The target is an anti-sigma factor antagonist from Ichthyocystis, or possibly one domain of it.

Target sequence: MGWTEGIEDGAYVVHLSDRLDGASASDFERVVTLVADGNHTKVILDMSDLMYISSAGLRVILLLGKKVRSMKGVLVLAALSNMVHEIFDVSGFLSLFPIANNLEEAKKICSDDGE

Starting minibinder: NYPGMTLMEIPEVFRPSGIRIFKKAYNGEPLTPEERRFVEVWLHNDPTKDVDDPEVRKAALRELIEELEAQ

Backbone model:
Amino acid sequence: MGWTEGIEDGAYVVHLSDRLDGASASDFERVVTLVADGNHTKVILDMSDLMYISSAGLRVILLLGKKVRSMKGVLVLAALSNMVHEIFDVSGFLSLFPIANNLEEAKKICSDDGE
Amino acid sequence: NYPGMTLMEIPEVFRPSGIRIFKKAYNGEPLTPEERRFVEVWLHNDPTKDVDDPEVRKAALRELIEELEAQ
Repeated sequence: MGWTEGIEDGAYVVHLSDRLDGASASDFERVVTLVADGNHTKVILDMSDLMYISSAGLRVILLLGKKVRSMKGVLVLAALSNMVHEIFDVSGFLSLFPIANNLEEAKKICSDDGE
Repeated sequence: NYPGMTLMEIPEVFRPSGIRIFKKAYNGEPLTPEERRFVEVWLHNDPTKDVDDPEVRKAALRELIEELEAQ
């Protein structure tokens, strides 16, 4: 399981891979702490390598979004696979976050303070 | 729009109505077309499971319900 993180073009980018399920979702909660401690107000989840997401995974993404929102920041989701996109659609998640087709588009969203 | 404003509301899958749909499917109750799509998308989320097999399908539905109720 894995995620990696770093600063790319002024945004805090988290690269997800493989599965975001029960155990990996619990570990992923550390990202919420990292975001808060680093005062990262421009956050991108790069989902290009994410193949599976459980309801626990969705919940931790919601938690991250709420934290970023409380910091008056923005969380952008990037590069959803067709299956992950369908999960977000039926689950009521598509309206909660800006969605970008790829990481570069997500970075542009973060660079534009409102658009 | 920028739906971060609605993030403070509970997404549909986590509401009681979302869990109820999985329970309807588990119990063999009729589903609307929209409810059926909700169930089918979630059941096909894991490509390693053959959810056309009735036993696998029922187990997957139970797992989804249990996971949502544990949260």

All structures and binding changes here come from a computer model's assessment of each variant's interface, and none has been measured.

The first variant combines P11W and F38L in the binder, and the predicted change in binding is a large increase. P11, in binder helix 1, rests against target L62 and F93. W11 keeps those and also reaches target S55, L58 and R59, a patch previously covered by binder F14, which now lies against target S91 and F93. Binder M8 picks up target R59, L62 and L63, while binder E12 and V13 lose their backbone hydrogen bonds to target S91. In helix 2, L38 touches target V90 just as F38 did. A broad indole on a mostly hydrophobic surface is the likely source of the gain, though the mutations are not tested separately. This variant becomes the parent, the design that new mutations are made on.

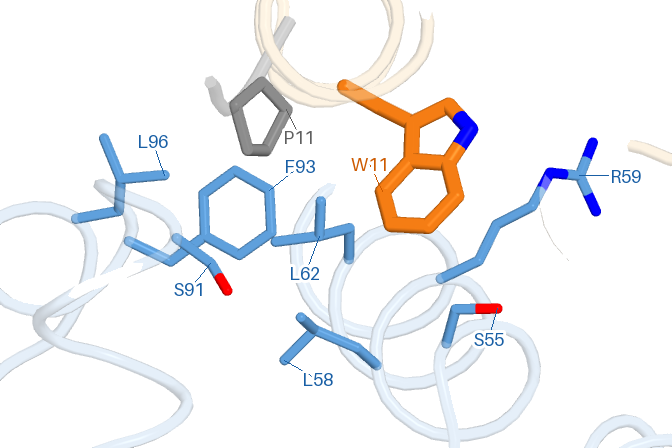
P11W near target S55, L58, R59, L62 and F93, with the old side chain in gray, the new one in orange and target residues in blue. Each close-up shows one of several predicted models, with close polar atoms joined by dashes; the text goes by what most predictions agree on, which may be fewer bonds.

Looking at F14M with W42M, the predicted verdict is unfavorable. M14 keeps the contacts F14 had. W42, in helix 2, lies across target S54, S55, L58 and I87 and hydrogen bonds to target S91, whereas M42 reaches only I87. Helix 1 also gives up some packing. A thin, flexible methionine probably cannot fill the space of the ring, so the parent stays.

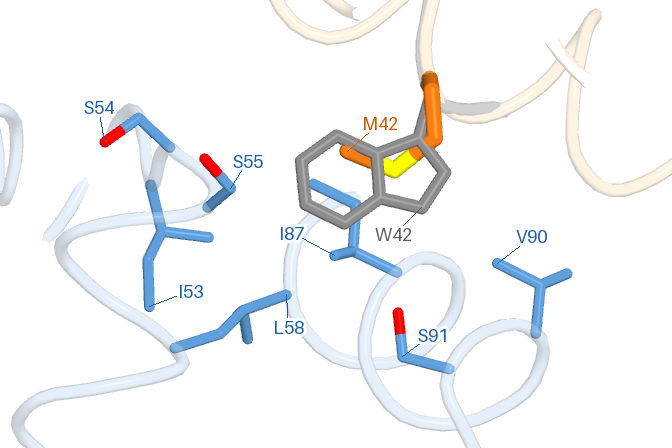
W42M among target S54, S55, L58, I87 and S91.

Introducing I10V and W11E is expected to lower binding. Binder I10 sits on target F93 and L96, but the shorter valine makes no lasting contact. Neither does E11, and binder M8 comes off the target too. Glutamate is a poor match for leucine and phenylalanine, even with target R59 nearby. Both mutations strip nonpolar surface from helix 1, and neither is kept.

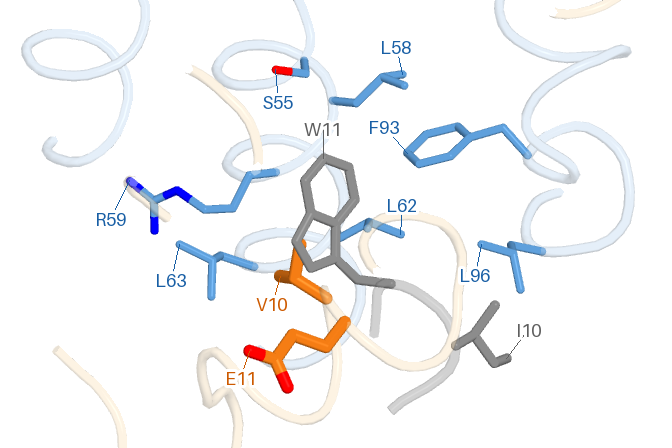
W11E and I10V near target L58, R59, L62, F93 and L96.

With E67D and L68D, predicted binding goes down sharply. In the parent these helix 3 residues sit at the interface edge, with E67 grazing target S54 and S55 and L68 resting on S55. The variant cannot be placed reliably on the target, so there are no new contacts to read. Aspartate is a weak helix former, and replacing a leucine with a charge may also disturb the binder's own packing. The pair is dropped.

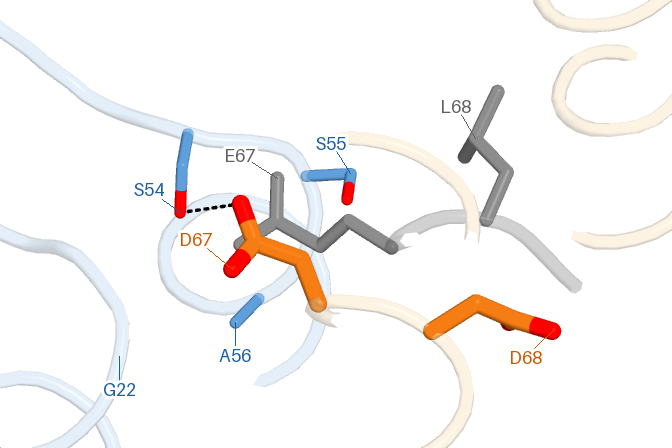
E67D and L68D near target S54, S55 and A56.

For F14L plus L38F, the computed binding change is essentially none. L14 stays on target S91 but loses F93, a few other helix 1 contacts slip, and F38 touches target V90 as before. Restoring the original F38 at no apparent cost hints that W11 drove the earlier gain, although F14L clouds the comparison. The parent is unchanged.

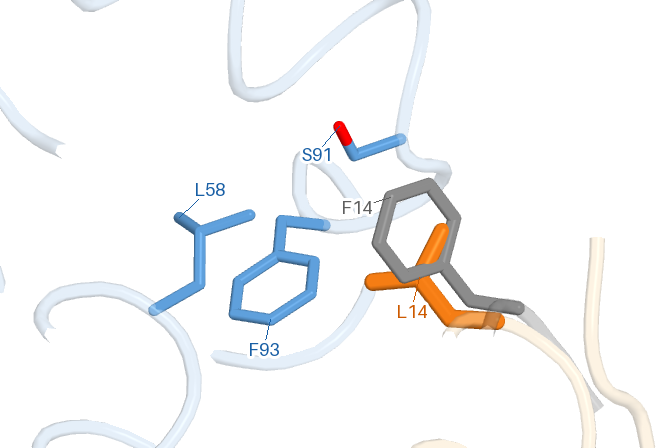
F14L beside target L58, S91 and F93.

Taking W11Y and W42F together, the modelled verdict is neutral. Y11 still covers target L58, R59, L62 and F93, and it hydrogen bonds to the backbone of target S55. F42 lies on target L58, I87 and V90, giving up the hydrogen bond to S91. Smaller aromatic rings seem sufficient at both sites, but they bring no advantage and are not adopted.

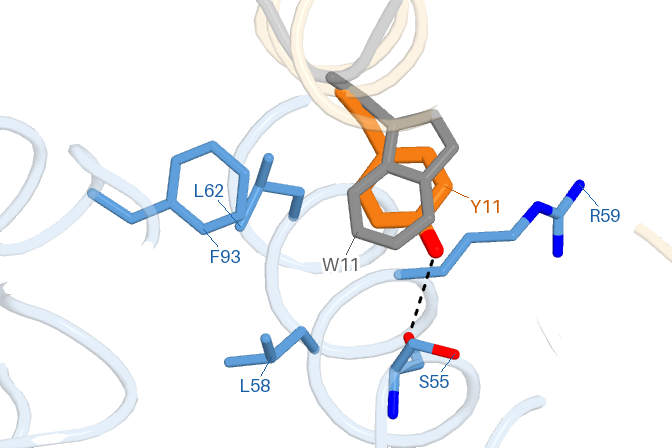
W11Y against target S55, L58, R59, L62 and F93.

Introducing V41W and N45V is predicted to lower binding greatly. On parent helix 2, V41 fits against target E86, I87 and V90, while N45 touches target Y52 and I87 and hydrogen bonds to the backbone of target I53. The model finds no dependable arrangement for the variant. Tryptophan may be too big for the valine's slot, and V45 cannot make the side-chain hydrogen bond, but the blame cannot be divided. Both are discarded.

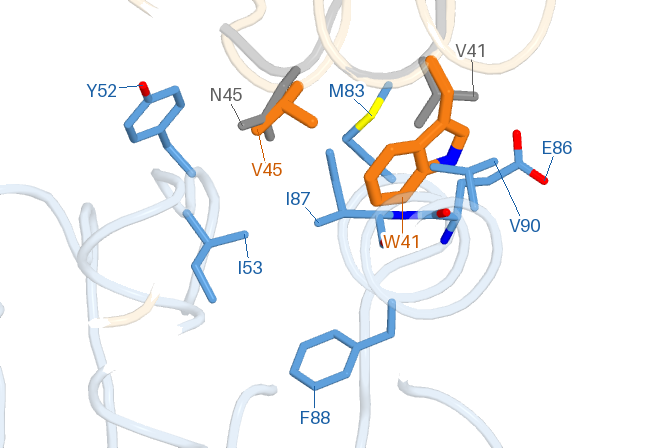
V41W and N45V laid onto the parent's pose, near target Y52, I53, E86, I87 and V90.

With N45I and Q71M, predicted binding stays put. I45 trades the hydrogen bond to target I53 for contact with target M83, while keeping Y52 and I87. At the binder's C-terminus, M71 adds target S55 to the A56 and R59 that Q71 touches. The salt bridge from binder D46 to target R19 also disappears. Extra nonpolar packing may offset the polar losses, or those bonds may contribute little. The parent stands.

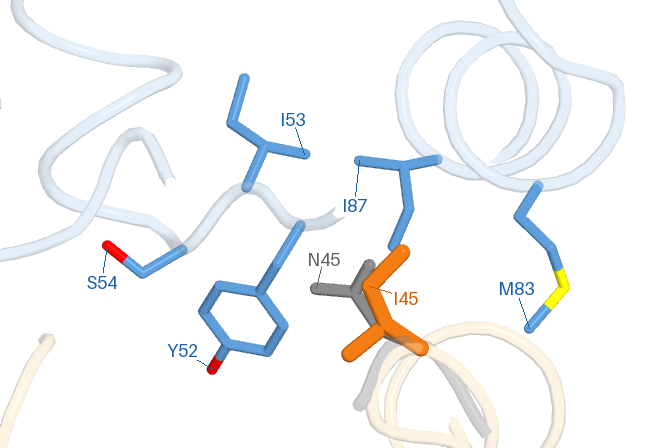
N45I near target Y52, I53, M83 and I87.

The predicted change for N45Y with Q71Y is a large decrease. Y45 keeps a hydrogen bond to the target I53 backbone and spreads over target Y52, I53, M83, V84 and I87. Y71 touches the same target residues as Q71, and binder M8 loses target R59. These contacts do not explain so large a drop. Crowding by the rings is one possibility, and the variant is set aside.

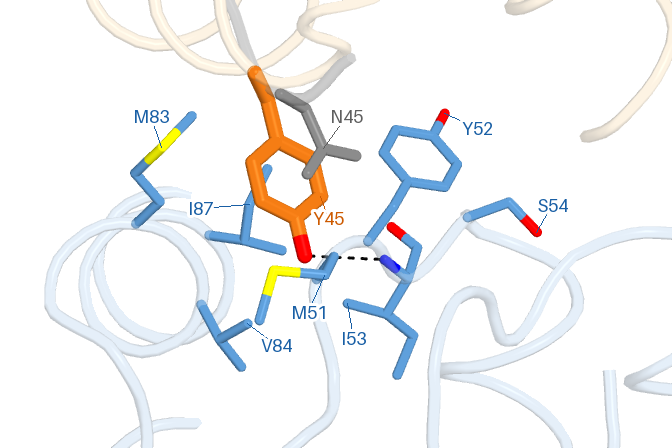
N45Y among target Y52, I53, M83, V84 and I87.

Looking at N45Q and E67Y, the computed verdict is unfavorable. Q45 preserves the hydrogen bond and the packing of N45 and extends to target M83, while Y67 settles against target S54. Again the contacts offer no clear reason, and touching more of the target evidently does not guarantee a better prediction. Neither mutation carries forward.

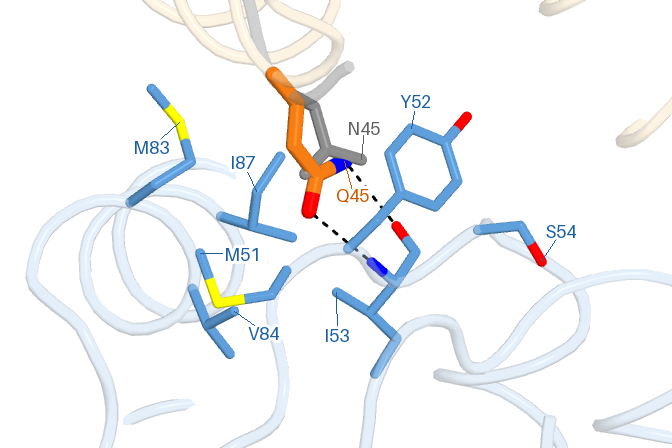
N45Q near target Y52, I53, M83 and I87.

Introducing M8L and D46P should lower binding, according to the model. M8 stretches across target R59, L62 and L63, whereas the branched L8 sits on target L63 and K66. P46, in the loop after helix 2, keeps target Y52 but cannot form the salt bridge to R19. That bridge also vanishes in the neutral N45I/Q71M variant, so altered helix 1 packing or proline's backbone restriction may matter more. The parent is retained.

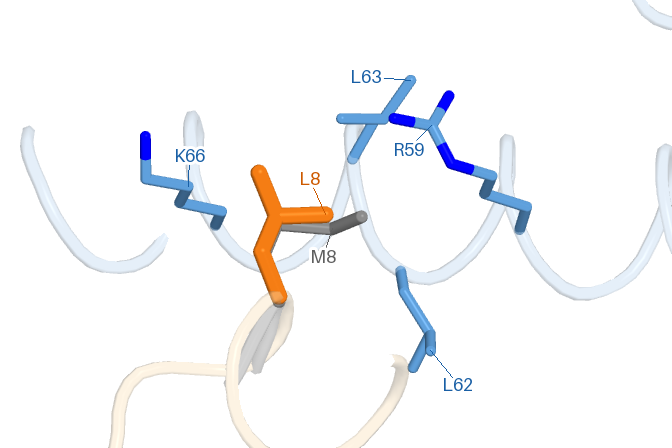
M8L beside target R59, L62, L63 and K66.

With P16E and A60V, predicted binding goes up. Neither position, in helix 1 and helix 3 respectively, has a stable contact with the target before or after. The new contacts come from binder Y2, which now lies on target G92 and L96 and hydrogen bonds to the G92 backbone. The effect is presumably indirect: removing a helical proline or enlarging an alanine could adjust how the binder holds its N-terminal loop. Both mutations go into the new parent.

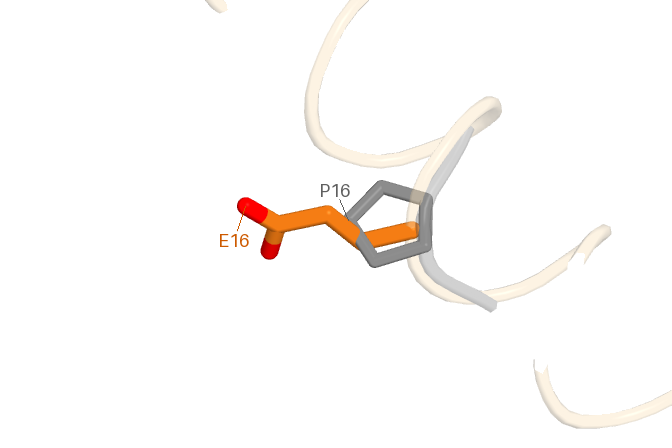
P16E, with no target residue close enough to be drawn.

For W11Y with N45A on this parent, the predicted binding change is negligible. Y11 again covers the tryptophan's patch and hydrogen bonds to the target S55 backbone. A45 still touches target Y52 and I87 but loses the bond to I53. This supports tyrosine as a substitute at 11 and suggests the asparagine's hydrogen bond is dispensable. The parent stays.

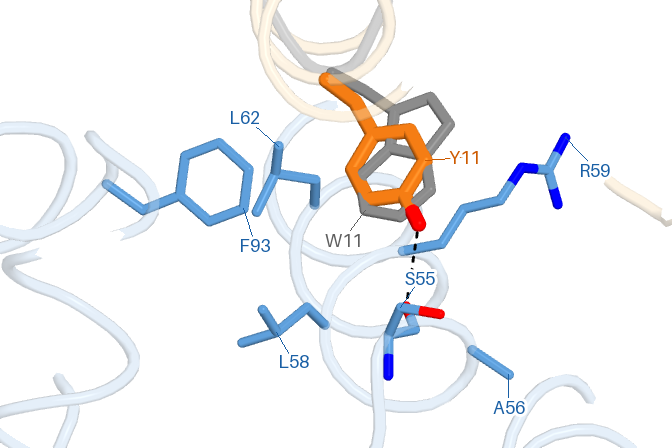
W11Y near target S55, L58, R59, L62 and F93.

Taking F14Q with W42F, the predicted verdict is neutral. Q14 remains against target F93 and hydrogen bonds to the backbone of target S91, while F42 sits on target I87 and V90. Position 14 apparently accepts even a polar side chain. That makes W42M the likelier cause of the loss in F14M/W42M, and points to a ring as the useful feature at 42. Neither change is kept.

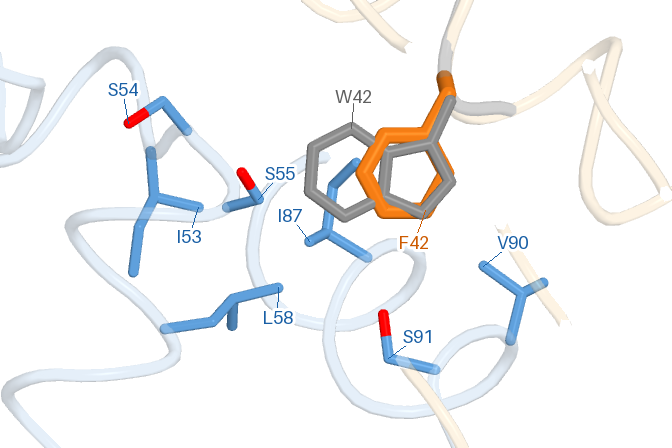
W42F near target L58, I87, V90 and S91.

Introducing L7E and V41N is expected to weaken binding. L7, in helix 1, nestles among target G65, K66, R69, L96 and F97. E7 forms a salt bridge with R69 and touches target L62 and K66, but leaves L96 and F97. N41 retains only target V90, and binder Y2 loses its hydrogen bond. An exposed charge pair probably cannot repay the hydrophobic packing lost at these sites, so the parent holds.

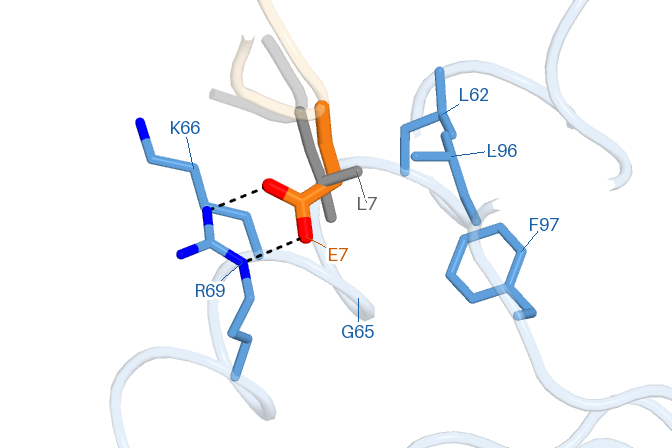
L7E among target L62, K66, R69, L96 and F97.

With N45I and E67N, modelled binding stays about level. I45 once more exchanges its hydrogen bond for contact with target M83. E67 hydrogen bonds to target S55 in this parent, but N67 only brushes it, and binder Q71 loses its own bond to that serine. These peripheral hydrogen bonds seem to count for little. The variant is not taken forward.

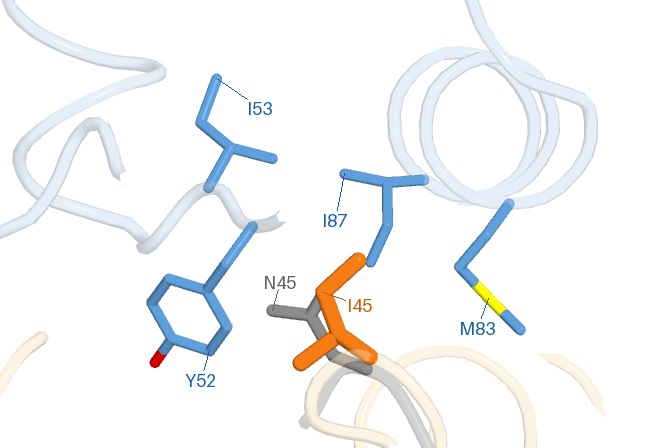
N45I beside target Y52, I53, M83 and I87.

The predicted binding change for D46W plus E67M is a steep decrease. The mutations remove the groups that pair with target R19 and S55, and the resulting complex is too uncertain to interpret. Since both interactions have been lost in neutral variants, a bulky tryptophan beside target Y52 and R19 is a plausible cause, though unproven. The parent remains.

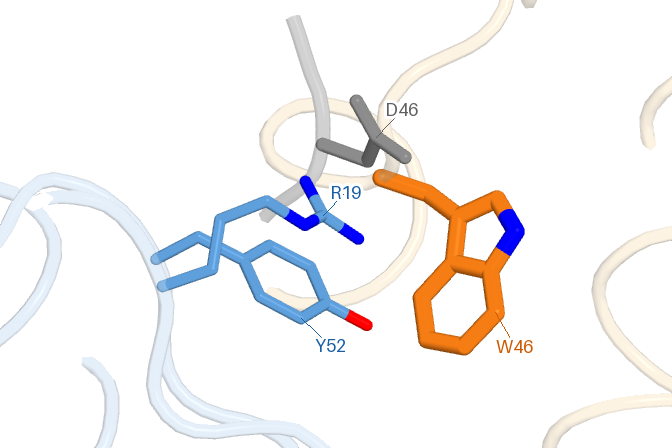
D46W laid onto the parent's pose, next to target R19 and Y52.

Looking at M8K and W11D, the computed verdict is strongly unfavorable. K8 leaves target L62 and L63 and only skims target K66, a like charge. D11 touches just target L62, and binder Y2 comes away from the target. Binder F14 reaches target L58, evidently without making up the difference. As with W11E, putting charge on this hydrophobic face is the likely problem, and the variant is rejected.

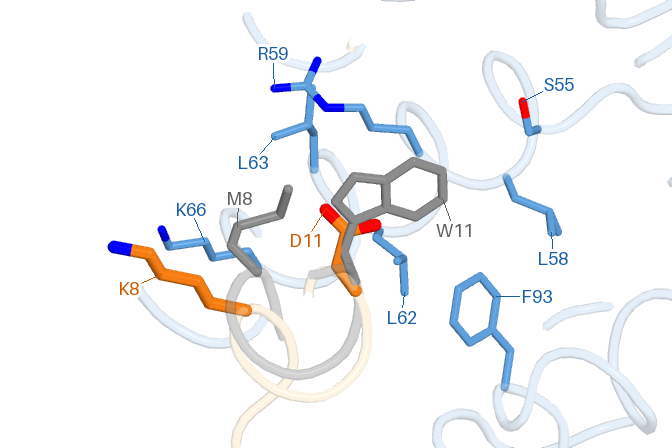
W11D and M8K near target L58, R59, L62, L63, K66 and F93.

The best design overall is therefore the parent carrying P11W, P16E, F38L and A60V, which is predicted to bind far better than the starting design, with a confidently modelled interface.

Final sequence: NYPGMTLMEIWEVFRESGIRIFKKAYNGEPLTPEERRLVEVWLHNDPTKDVDDPEVRKAVLRELIEELEAQ

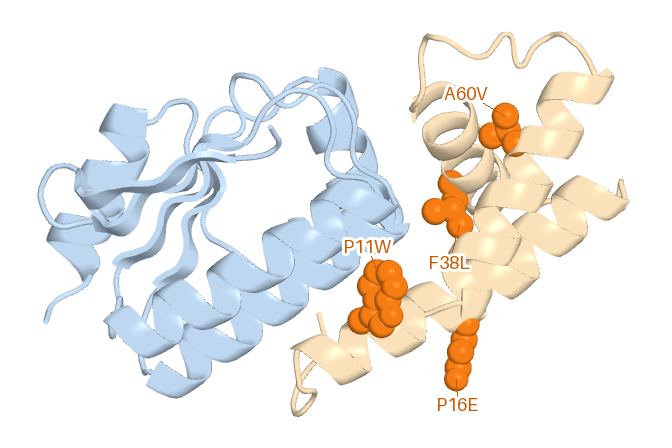
The final complex, with the target in pale blue, the binder in pale orange and side chains that differ from the start as orange spheres.

For this target, the predictions favor hydrophobic coverage from binder helices 1 and 2. Position 11 wants a large aromatic, tryptophan or tyrosine, over target L58, R59, L62 and F93. Around it, L7, M8 and I10 supply nonpolar packing out to target L63, L96 and F97. Helix 2 does best with tryptophan or phenylalanine at 42 and a compact valine at 41, against target I87 and V90. Binder R37 forms salt bridges with target E86 and D89, but their value is untested.

Positions 14 and 38 look permissive, and 45 accepts asparagine, isoleucine or alanine. Individual hydrogen bonds and salt bridges at the edges appear expendable, while changes away from the interface can help. The predictions argue against charges at 7, 8, 11 and 68, against methionine at 42, and against large rings at 41, 45 and 46. Each of those substitutions came with a second mutation, so treat them as warnings about likely causes.